Substitutions in a minibinder against ribosomal protein eL31

The target was the large ribosomal subunit protein eL31 from Methanosphaerula palustris.

Target sequence: MVEKMNEQIYIIPLRDVKRSPRWKRSNTAMKDIRAFLAKHMKSEDVKLDASINEKVWERGSEKPPRKIRVRAMKFDDGQVQAELAQE

Starting binder sequence: EYLDEEEFKGFSDIERDYAETFVDIVEDDMDEEDYEFMREVLQQYDFSPEAKDFIERLIRKFEQ

Predicted structure:
Amino acid sequence: MVEKMNEQIYIIPLRDVKRSPRWKRSNTAMKDIRAFLAKHMKSEDVKLDASINEKVWERGSEKPPRKIRVRAMKFDDGQVQAELAQE
Amino acid sequence: EYLDEEEFKGFSDIERDYAETFVDIVEDDMDEEDYEFMREVLQQYDFSPEAKDFIERLIRKFEQ
Repeated sequence: MVEKMNEQIYIIPLRDVKRSPRWKRSNTAMKDIRAFLAKHMKSEDVKLDASINEKVWERGSEKPPRKIRVRAMKFDDGQVQAELAQE
Repeated sequence: EYLDEEEFKGFSDIERDYAETFVDIVEDDMDEEDYEFMREVLQQYDFSPEAKDFIERLIRKFEQ
């Protein structure tokens, strides 16, 4: 099995979603989360846990949160997995 | 404009990425929640004195 190589908590700002049409803002937020992690952890293989999706979409497609705290883990195979951080 | 490669010379990857993010926020009409986000980041991470100074200078430019 693969081992976790690196773990980091990120506080990701999502204010740029307001440049998107209102009806797709939560989609843009999900894209921005993935892009932030790919850039920071230098991996194109980023898997977001359902907890992140649930948080981003909890108020519908037009009202994602202004920021999200995630725990991101990079594994031996280069995959990054991220989940909602509780704090 | 706010980003100077010489200032970033000693920054770690996380410090550099947040510095770039904060410059973008400051240039895009920062509000109070953005200010709180920046302070939360400064408290979450143990930034070097140089990185903290850079970020605090950005924040002070827009505190009025």

All structures and outcomes described here were predicted by a model, and none was checked by measurement.

The first mutant, D13->E/T21->R/Q44->H, was a slightly better predicted binder than the starting design and became the reference. On binder helix 2, the longer E13 reached the target's K39 and formed a salt bridge with K42, while R21 added target F36 to the threonine's contact with P13. On helix 3, H44 gave up a hydrogen bond to target R69 but packed against I9 and bonded to its backbone, as binder Y45 had done before. Any of the three could have supplied the gain.

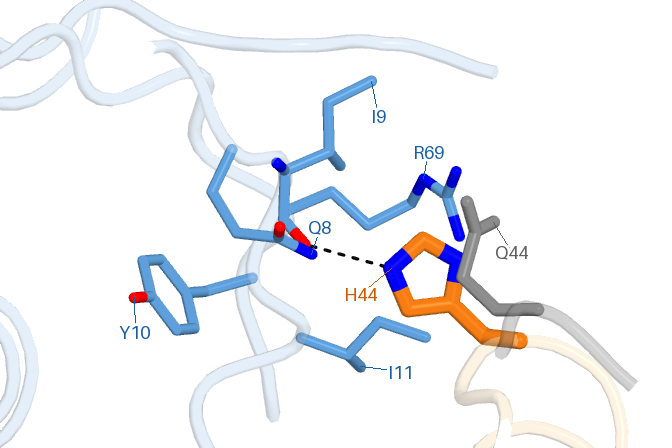
Q44->H is shown beside target Q8, I9, Y10, I11 and R69, with the old side chain gray, the new one orange and target residues blue. In every panel, a dashed line is a polar contact in that particular model; some don't hold up in repeat predictions, and the text doesn't count them.

I14->L/I25->A/R60->A left predicted binding about the same and was not kept. Leucine held on to target H40 but lost Y10, and A25 only grazed target R15, against which the isoleucine had rested. Position 60 lay outside the interface. New contacts elsewhere, including a salt bridge from binder R21 to target D16, may have offset the lost packing.

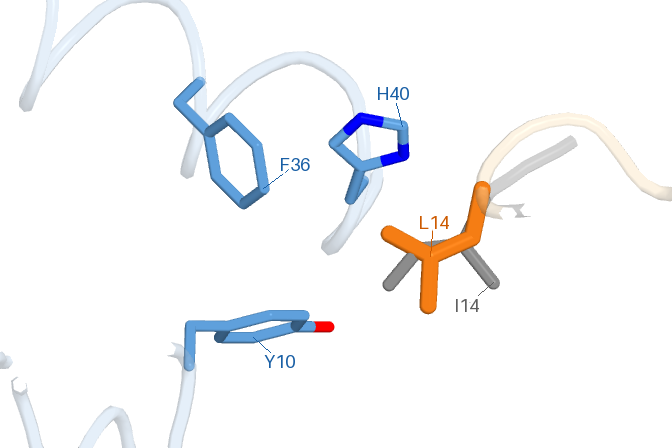
I14->L is shown with target Y10, F36 and H40.

E20->L/E56->R/I59->M was predicted to impair binding severely and was discarded. None of the original residues had a steady contact with the target, yet the mutant could no longer be placed reliably. The contacts did not explain this, although losing two acids and adding an arginine may have been costly against so basic a site.

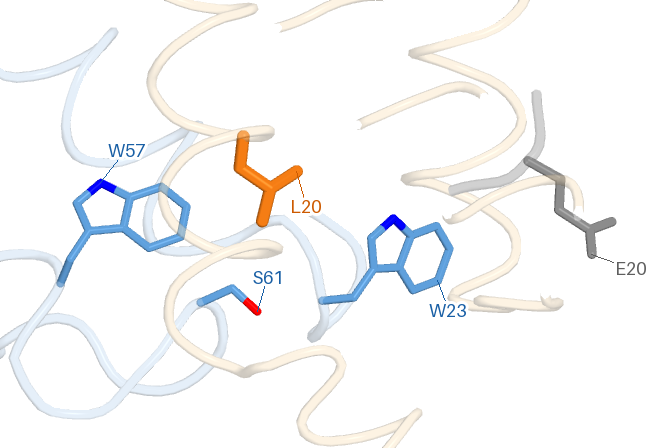
E20->L is shown near target W23, W57 and S61, with the old binder laid onto the new pose.

E13->Y/R21->I/I25->D was a poorer predicted binder than the reference. Tyrosine lay against target K42 but could not replace the salt bridge, and I21 kept target P13 without reaching F36. D25 did pair with target R15, while binder E33 lost its hold on target R66. The new charge pair apparently did not cover these losses.

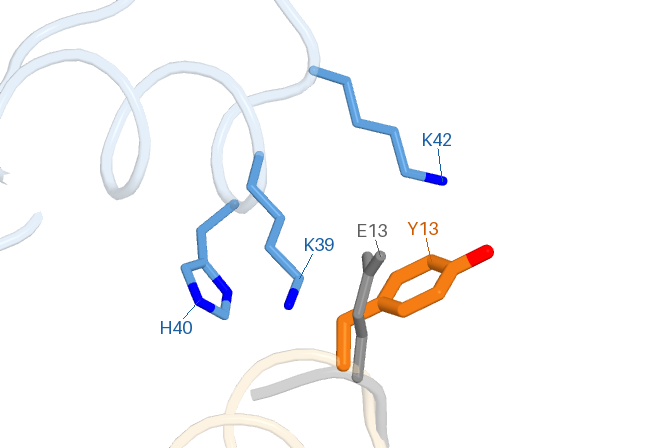
E13->Y is shown with target K39, H40 and K42.

D17->Q/D28->W was computed to be highly unfavorable, and no dependable binding mode emerged. In the reference, D17 formed a salt bridge with target K39 and a hydrogen bond with H40, and D28, in the loop after helix 2, paired with target R15. Neutralizing both probably removed anchors from two separate parts of the site.

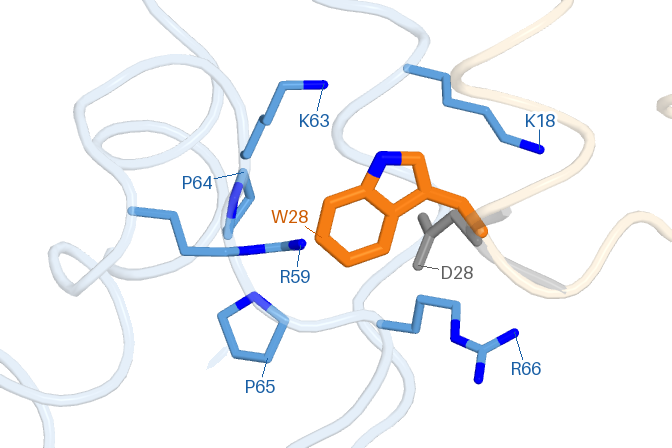
D28->W is shown with target K18, R59, K63, P64, P65 and R66, the old binder being overlaid on the new pose.

I25->A/F37->L/E50->A was a far better predicted binder and became the reference. A25 still packed against target R15, and L37 kept the phenylalanine's contacts with target P13 and K67 while giving up I11. Position 50 made no steady contact. Binder Y18 now reached target P13, and binder E40 lay along target K67. Smaller side chains may have let both helices settle more snugly, but no mutant isolated which substitution mattered.

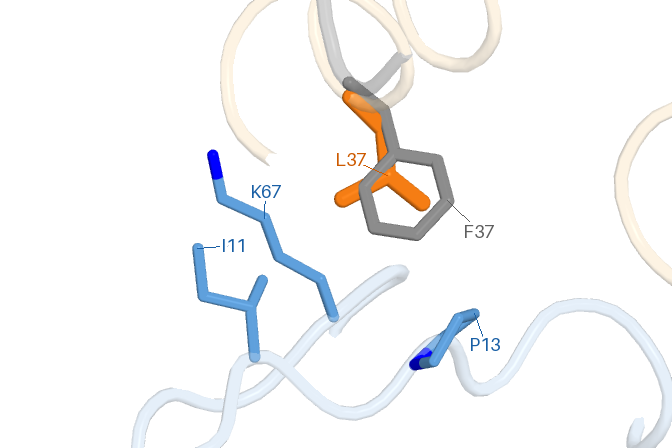
F37->L is shown with target I11, P13 and K67.

R21->I/D29->W/Y45->F was predicted to impair binding greatly, leaving the binder's position uncertain. R21 had covered target P13 and F36, D29 had only brushed target R15, and Y45 had packed against target Y10 and hydrogen-bonded to the backbone of I11. Losing the tyrosine hydroxyl was a plausible cost, as were a shorter residue at 21 and a bulky ring in the acidic loop.

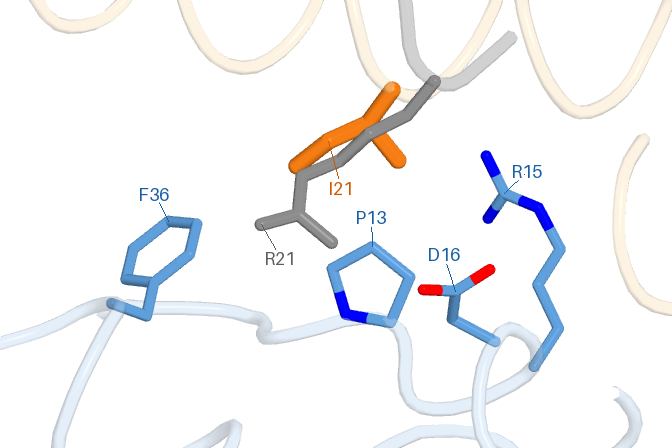
R21->I is shown with target P13, R15, D16 and F36.

A25->Y/D31->Q/D34->N was computed to be unfavorable. Tyrosine preserved the contact with target R15, but the two amides lost the salt bridges that D31 had made with target R66 and D34 with both arginines. Binder D29 picked up target R15 and K18, evidently not enough to compensate. These arginines seemed to need charged partners rather than neutral hydrogen-bonding groups.

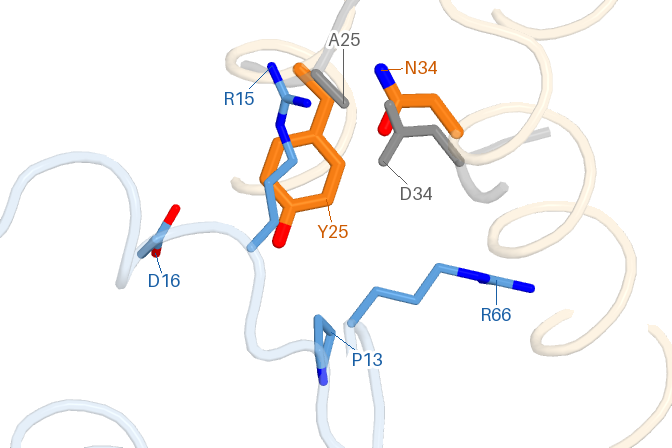
A25->Y/D34->N is shown with target P13, R15, D16 and R66.

I14->H/D24->Q gave a poorer predicted binder. Histidine retained the packing against target Y10 and H40 and even added a hydrogen bond to H40, while position 24 stayed at the margin. The penalty may have come from partly burying a polar ring, or from the loop, where binder D28 lost its salt bridge to target K18 and its packing against R15.

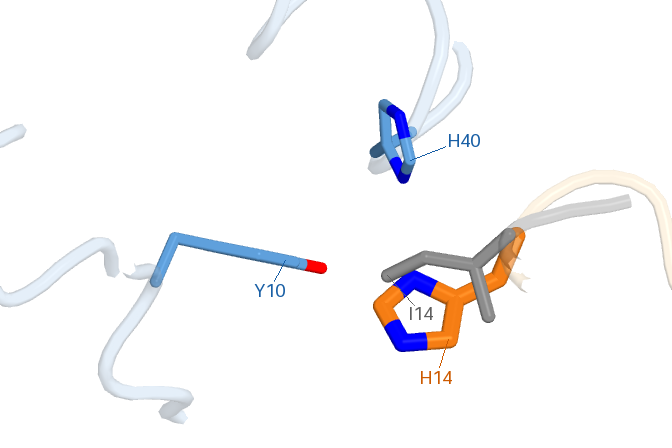
I14->H is shown with target Y10 and H40.

With E13->D/R21->D/A25->I, predicted binding was far poorer, and the model found no convincing arrangement of the complex. The changes at 13 and 25 restored starting residues, so suspicion fell mainly on D21. It would have put a short carboxylate near the target's nonpolar P13 and F36 and its acidic D16.

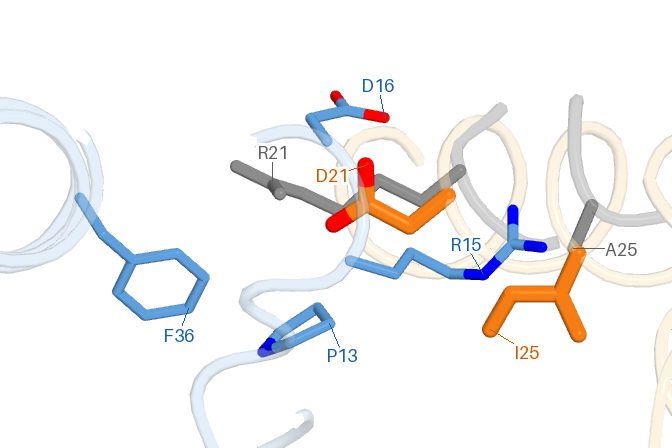
R21->D/A25->I is shown with target P13, R15, D16 and F36.

I14->L/R21->A was predicted to impair binding. Leucine kept target Y10 and H40 and also touched F36, whereas alanine lost the arginine's contacts with target P13 and F36 altogether. Truncation at 21 was the likelier cause, since the long aliphatic stem of arginine can cover a nonpolar patch that a methyl group cannot reach.

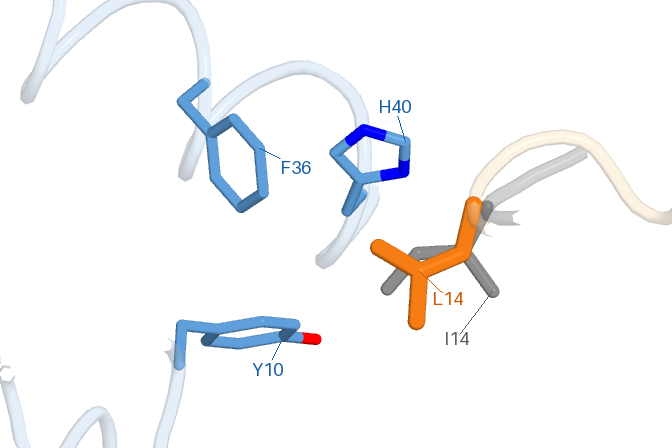
I14->L is shown beside target Y10, F36 and H40.

L3->Y/F8->M/E13->D was computed to be roughly neutral, and the reference stood. Positions 3 and 8 had no lasting contact with the target. D13 no longer packed against target K39 but kept the salt bridge to K42, suggesting that the shorter acid could serve when that pairing survived.

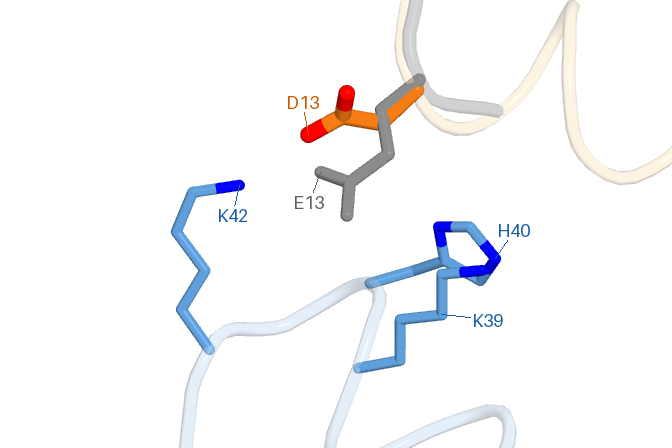
E13->D is shown with target K39, H40 and K42.

E13->Y/D17->Q/H44->V was a far poorer predicted binder, with no trustworthy placement on the target. It removed both acids facing target K39 and K42, and the valine side chain could not reproduce the histidine's hydrogen bond to the backbone of target I9. D17->Q had now appeared in two severe losses, though never alone.

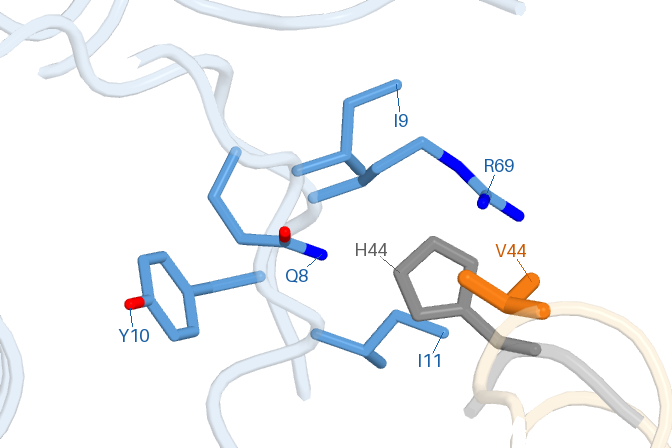
H44->V is shown with target Q8, I9, Y10, I11 and R69.

E13->Y/E40->Y was computed to be strongly unfavorable, and the docking became uncertain. E40 had lain against target I11 and bridged K67 and R69, a pair of charges that tyrosine could not balance. An earlier mutant containing Y13 had at least kept a defined pose, which pointed tentatively to the loss of E40, or of both acids together.

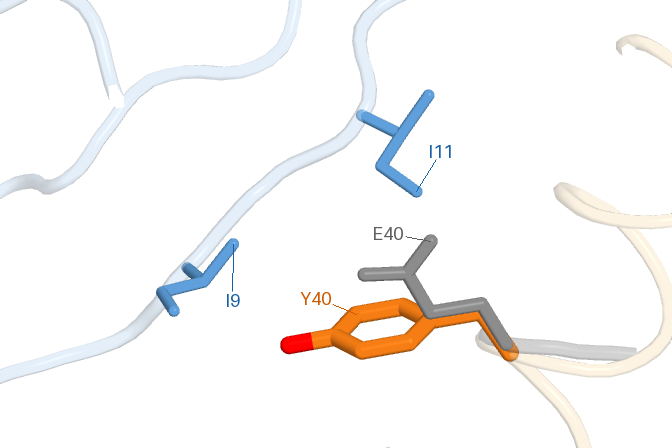
E40->Y is shown with target I9 and I11, with the old binder superimposed on the new pose.

G10->T/E13->D/R21->P was predicted to impair binding heavily. Position 10 stayed clear of the target, and D13 touched target K39 without bridging to K42. Proline gave up the packing against target P13 and F36. With no backbone amide hydrogen, it may also have distorted helix 2, since binder Y18 lost target F36 and binder A25 lost target R15.

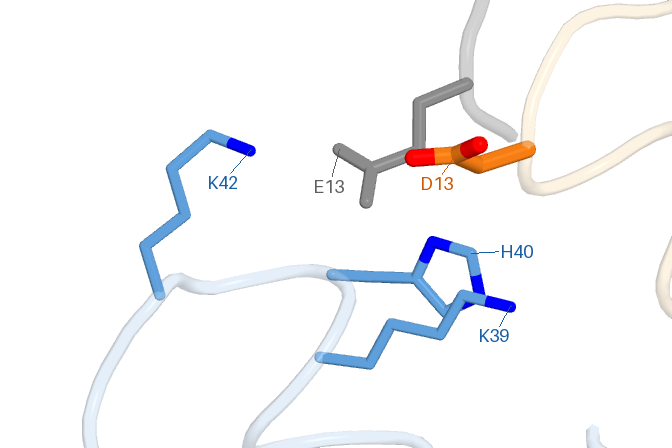
E13->D is shown beside target K39, H40 and K42.

E13->L/R21->Y/D28->Q made a much poorer predicted binder. Leucine rested on target K39 and H40 but forfeited the K42 salt bridge, and tyrosine kept target P13 while trading F36 for R15. Q28 preserved its backbone hydrogen bond to target R15 but lost the salt bridges to R15 and K18. Packing apparently could not stand in for charge pairing at these basic residues.

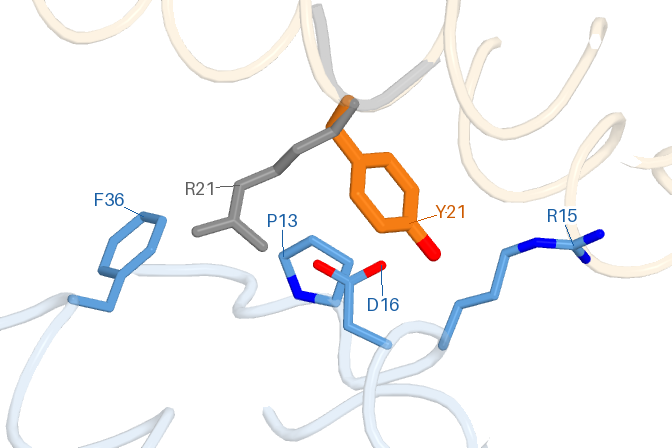
R21->Y is shown with target P13, R15, D16 and F36.

F8->A/R60->A was predicted to improve binding and became the reference. Neither position, in binder helices 1 and 4 respectively, had a steady target contact before or after, so the contacts offered no explanation. An effect on the binder's own fold, or one less positive charge near a basic target, was conceivable.

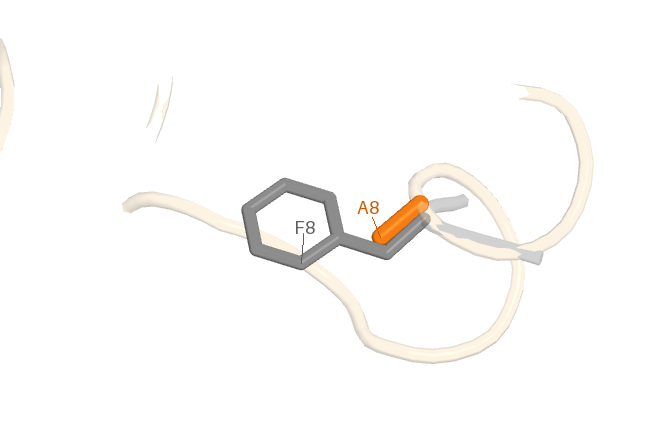
F8->A is shown with no target residue close enough to be drawn.

I14->L/D24->G/E63->N was computed to be slightly favorable and was carried forward as the reference. Leucine packed against target Y10 and H40 as isoleucine had, G24 only skimmed target R15, and position 63 lay away from the interface. The small gain had no evident source, and L14 had previously appeared in both a neutral and a poorer mutant.

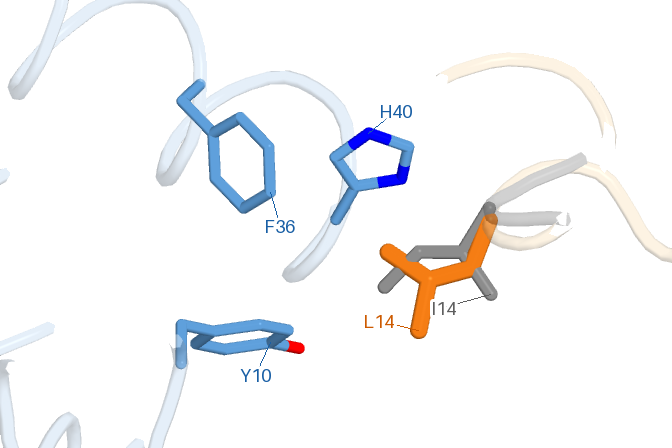
I14->L is shown next to target Y10, F36 and H40.

E13->D/A25->I/I59->M was a slightly poorer predicted binder and was not kept. D13 lost the contact with target K39 and the salt bridge to K42, while M59 stayed off the interface. I25 still touched target R15, but binder D28 left that arginine for target R19, perhaps displaced by the larger side chain.

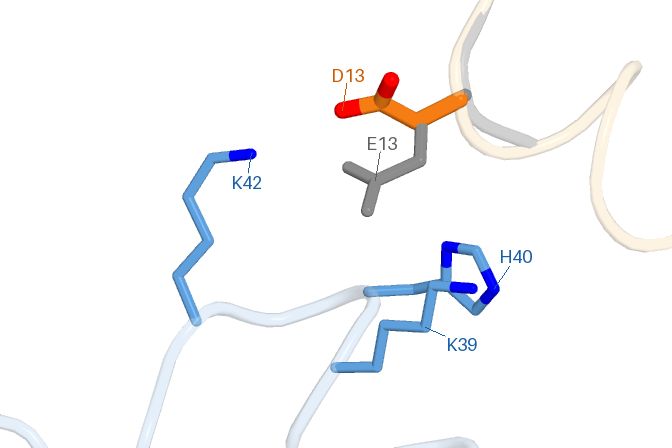
E13->D is shown next to target K39, H40 and K42.

The best design overall was therefore the reference established by I14->L/D24->G/E63->N. It carried F8->A/D13->E/I14->L/T21->R/D24->G/I25->A/F37->L/Q44->H/E50->A/R60->A/E63->N relative to the start, and it was a far better predicted binder, with a confidently modelled interface.

Final binder sequence: EYLDEEEAKGFSELERDYAERFVGAVEDDMDEEDYELMREVLQHYDFSPAAKDFIERLIAKFNQ

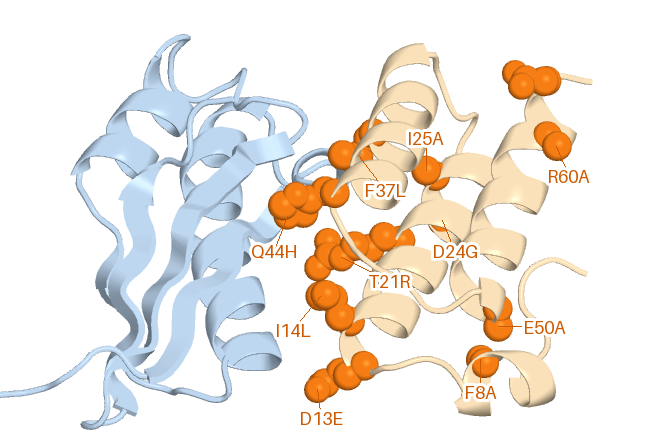
The whole final complex is shown with the target pale blue, the binder pale orange and side chains that differ from the start as orange spheres.

Taken together, the predictions favored a binder that surrounded a small nonpolar patch on the target with acids. Binder E13 and D17 met target K42, K39 and H40; binder D28, D31, E33 and D34 met the target's R15, K18 and R66 cluster; and binder E40 met target K67 and R69. Between them, the favored residues were leucine or isoleucine at 14 against target Y10 and H40, and Y18 and the long R21 over target P13 and F36. The compact A25 and L37 arrived together in the largest gain. Binder Y18, H44 and Y45 combined ring packing with hydrogen bonds to the target's strand backbone at I9 and I11.

The predictions disfavored neutralizing the interface acids, even to similar amides, and every mutant that replaced R21, whether with isoleucine, aspartate, alanine, proline or tyrosine, fared worse. Changes away from the interface could also move predicted binding in either direction. Because every mutant combined substitutions, the broad preference for acidic partners around a closely fitted center was better supported than the choice of any single residue.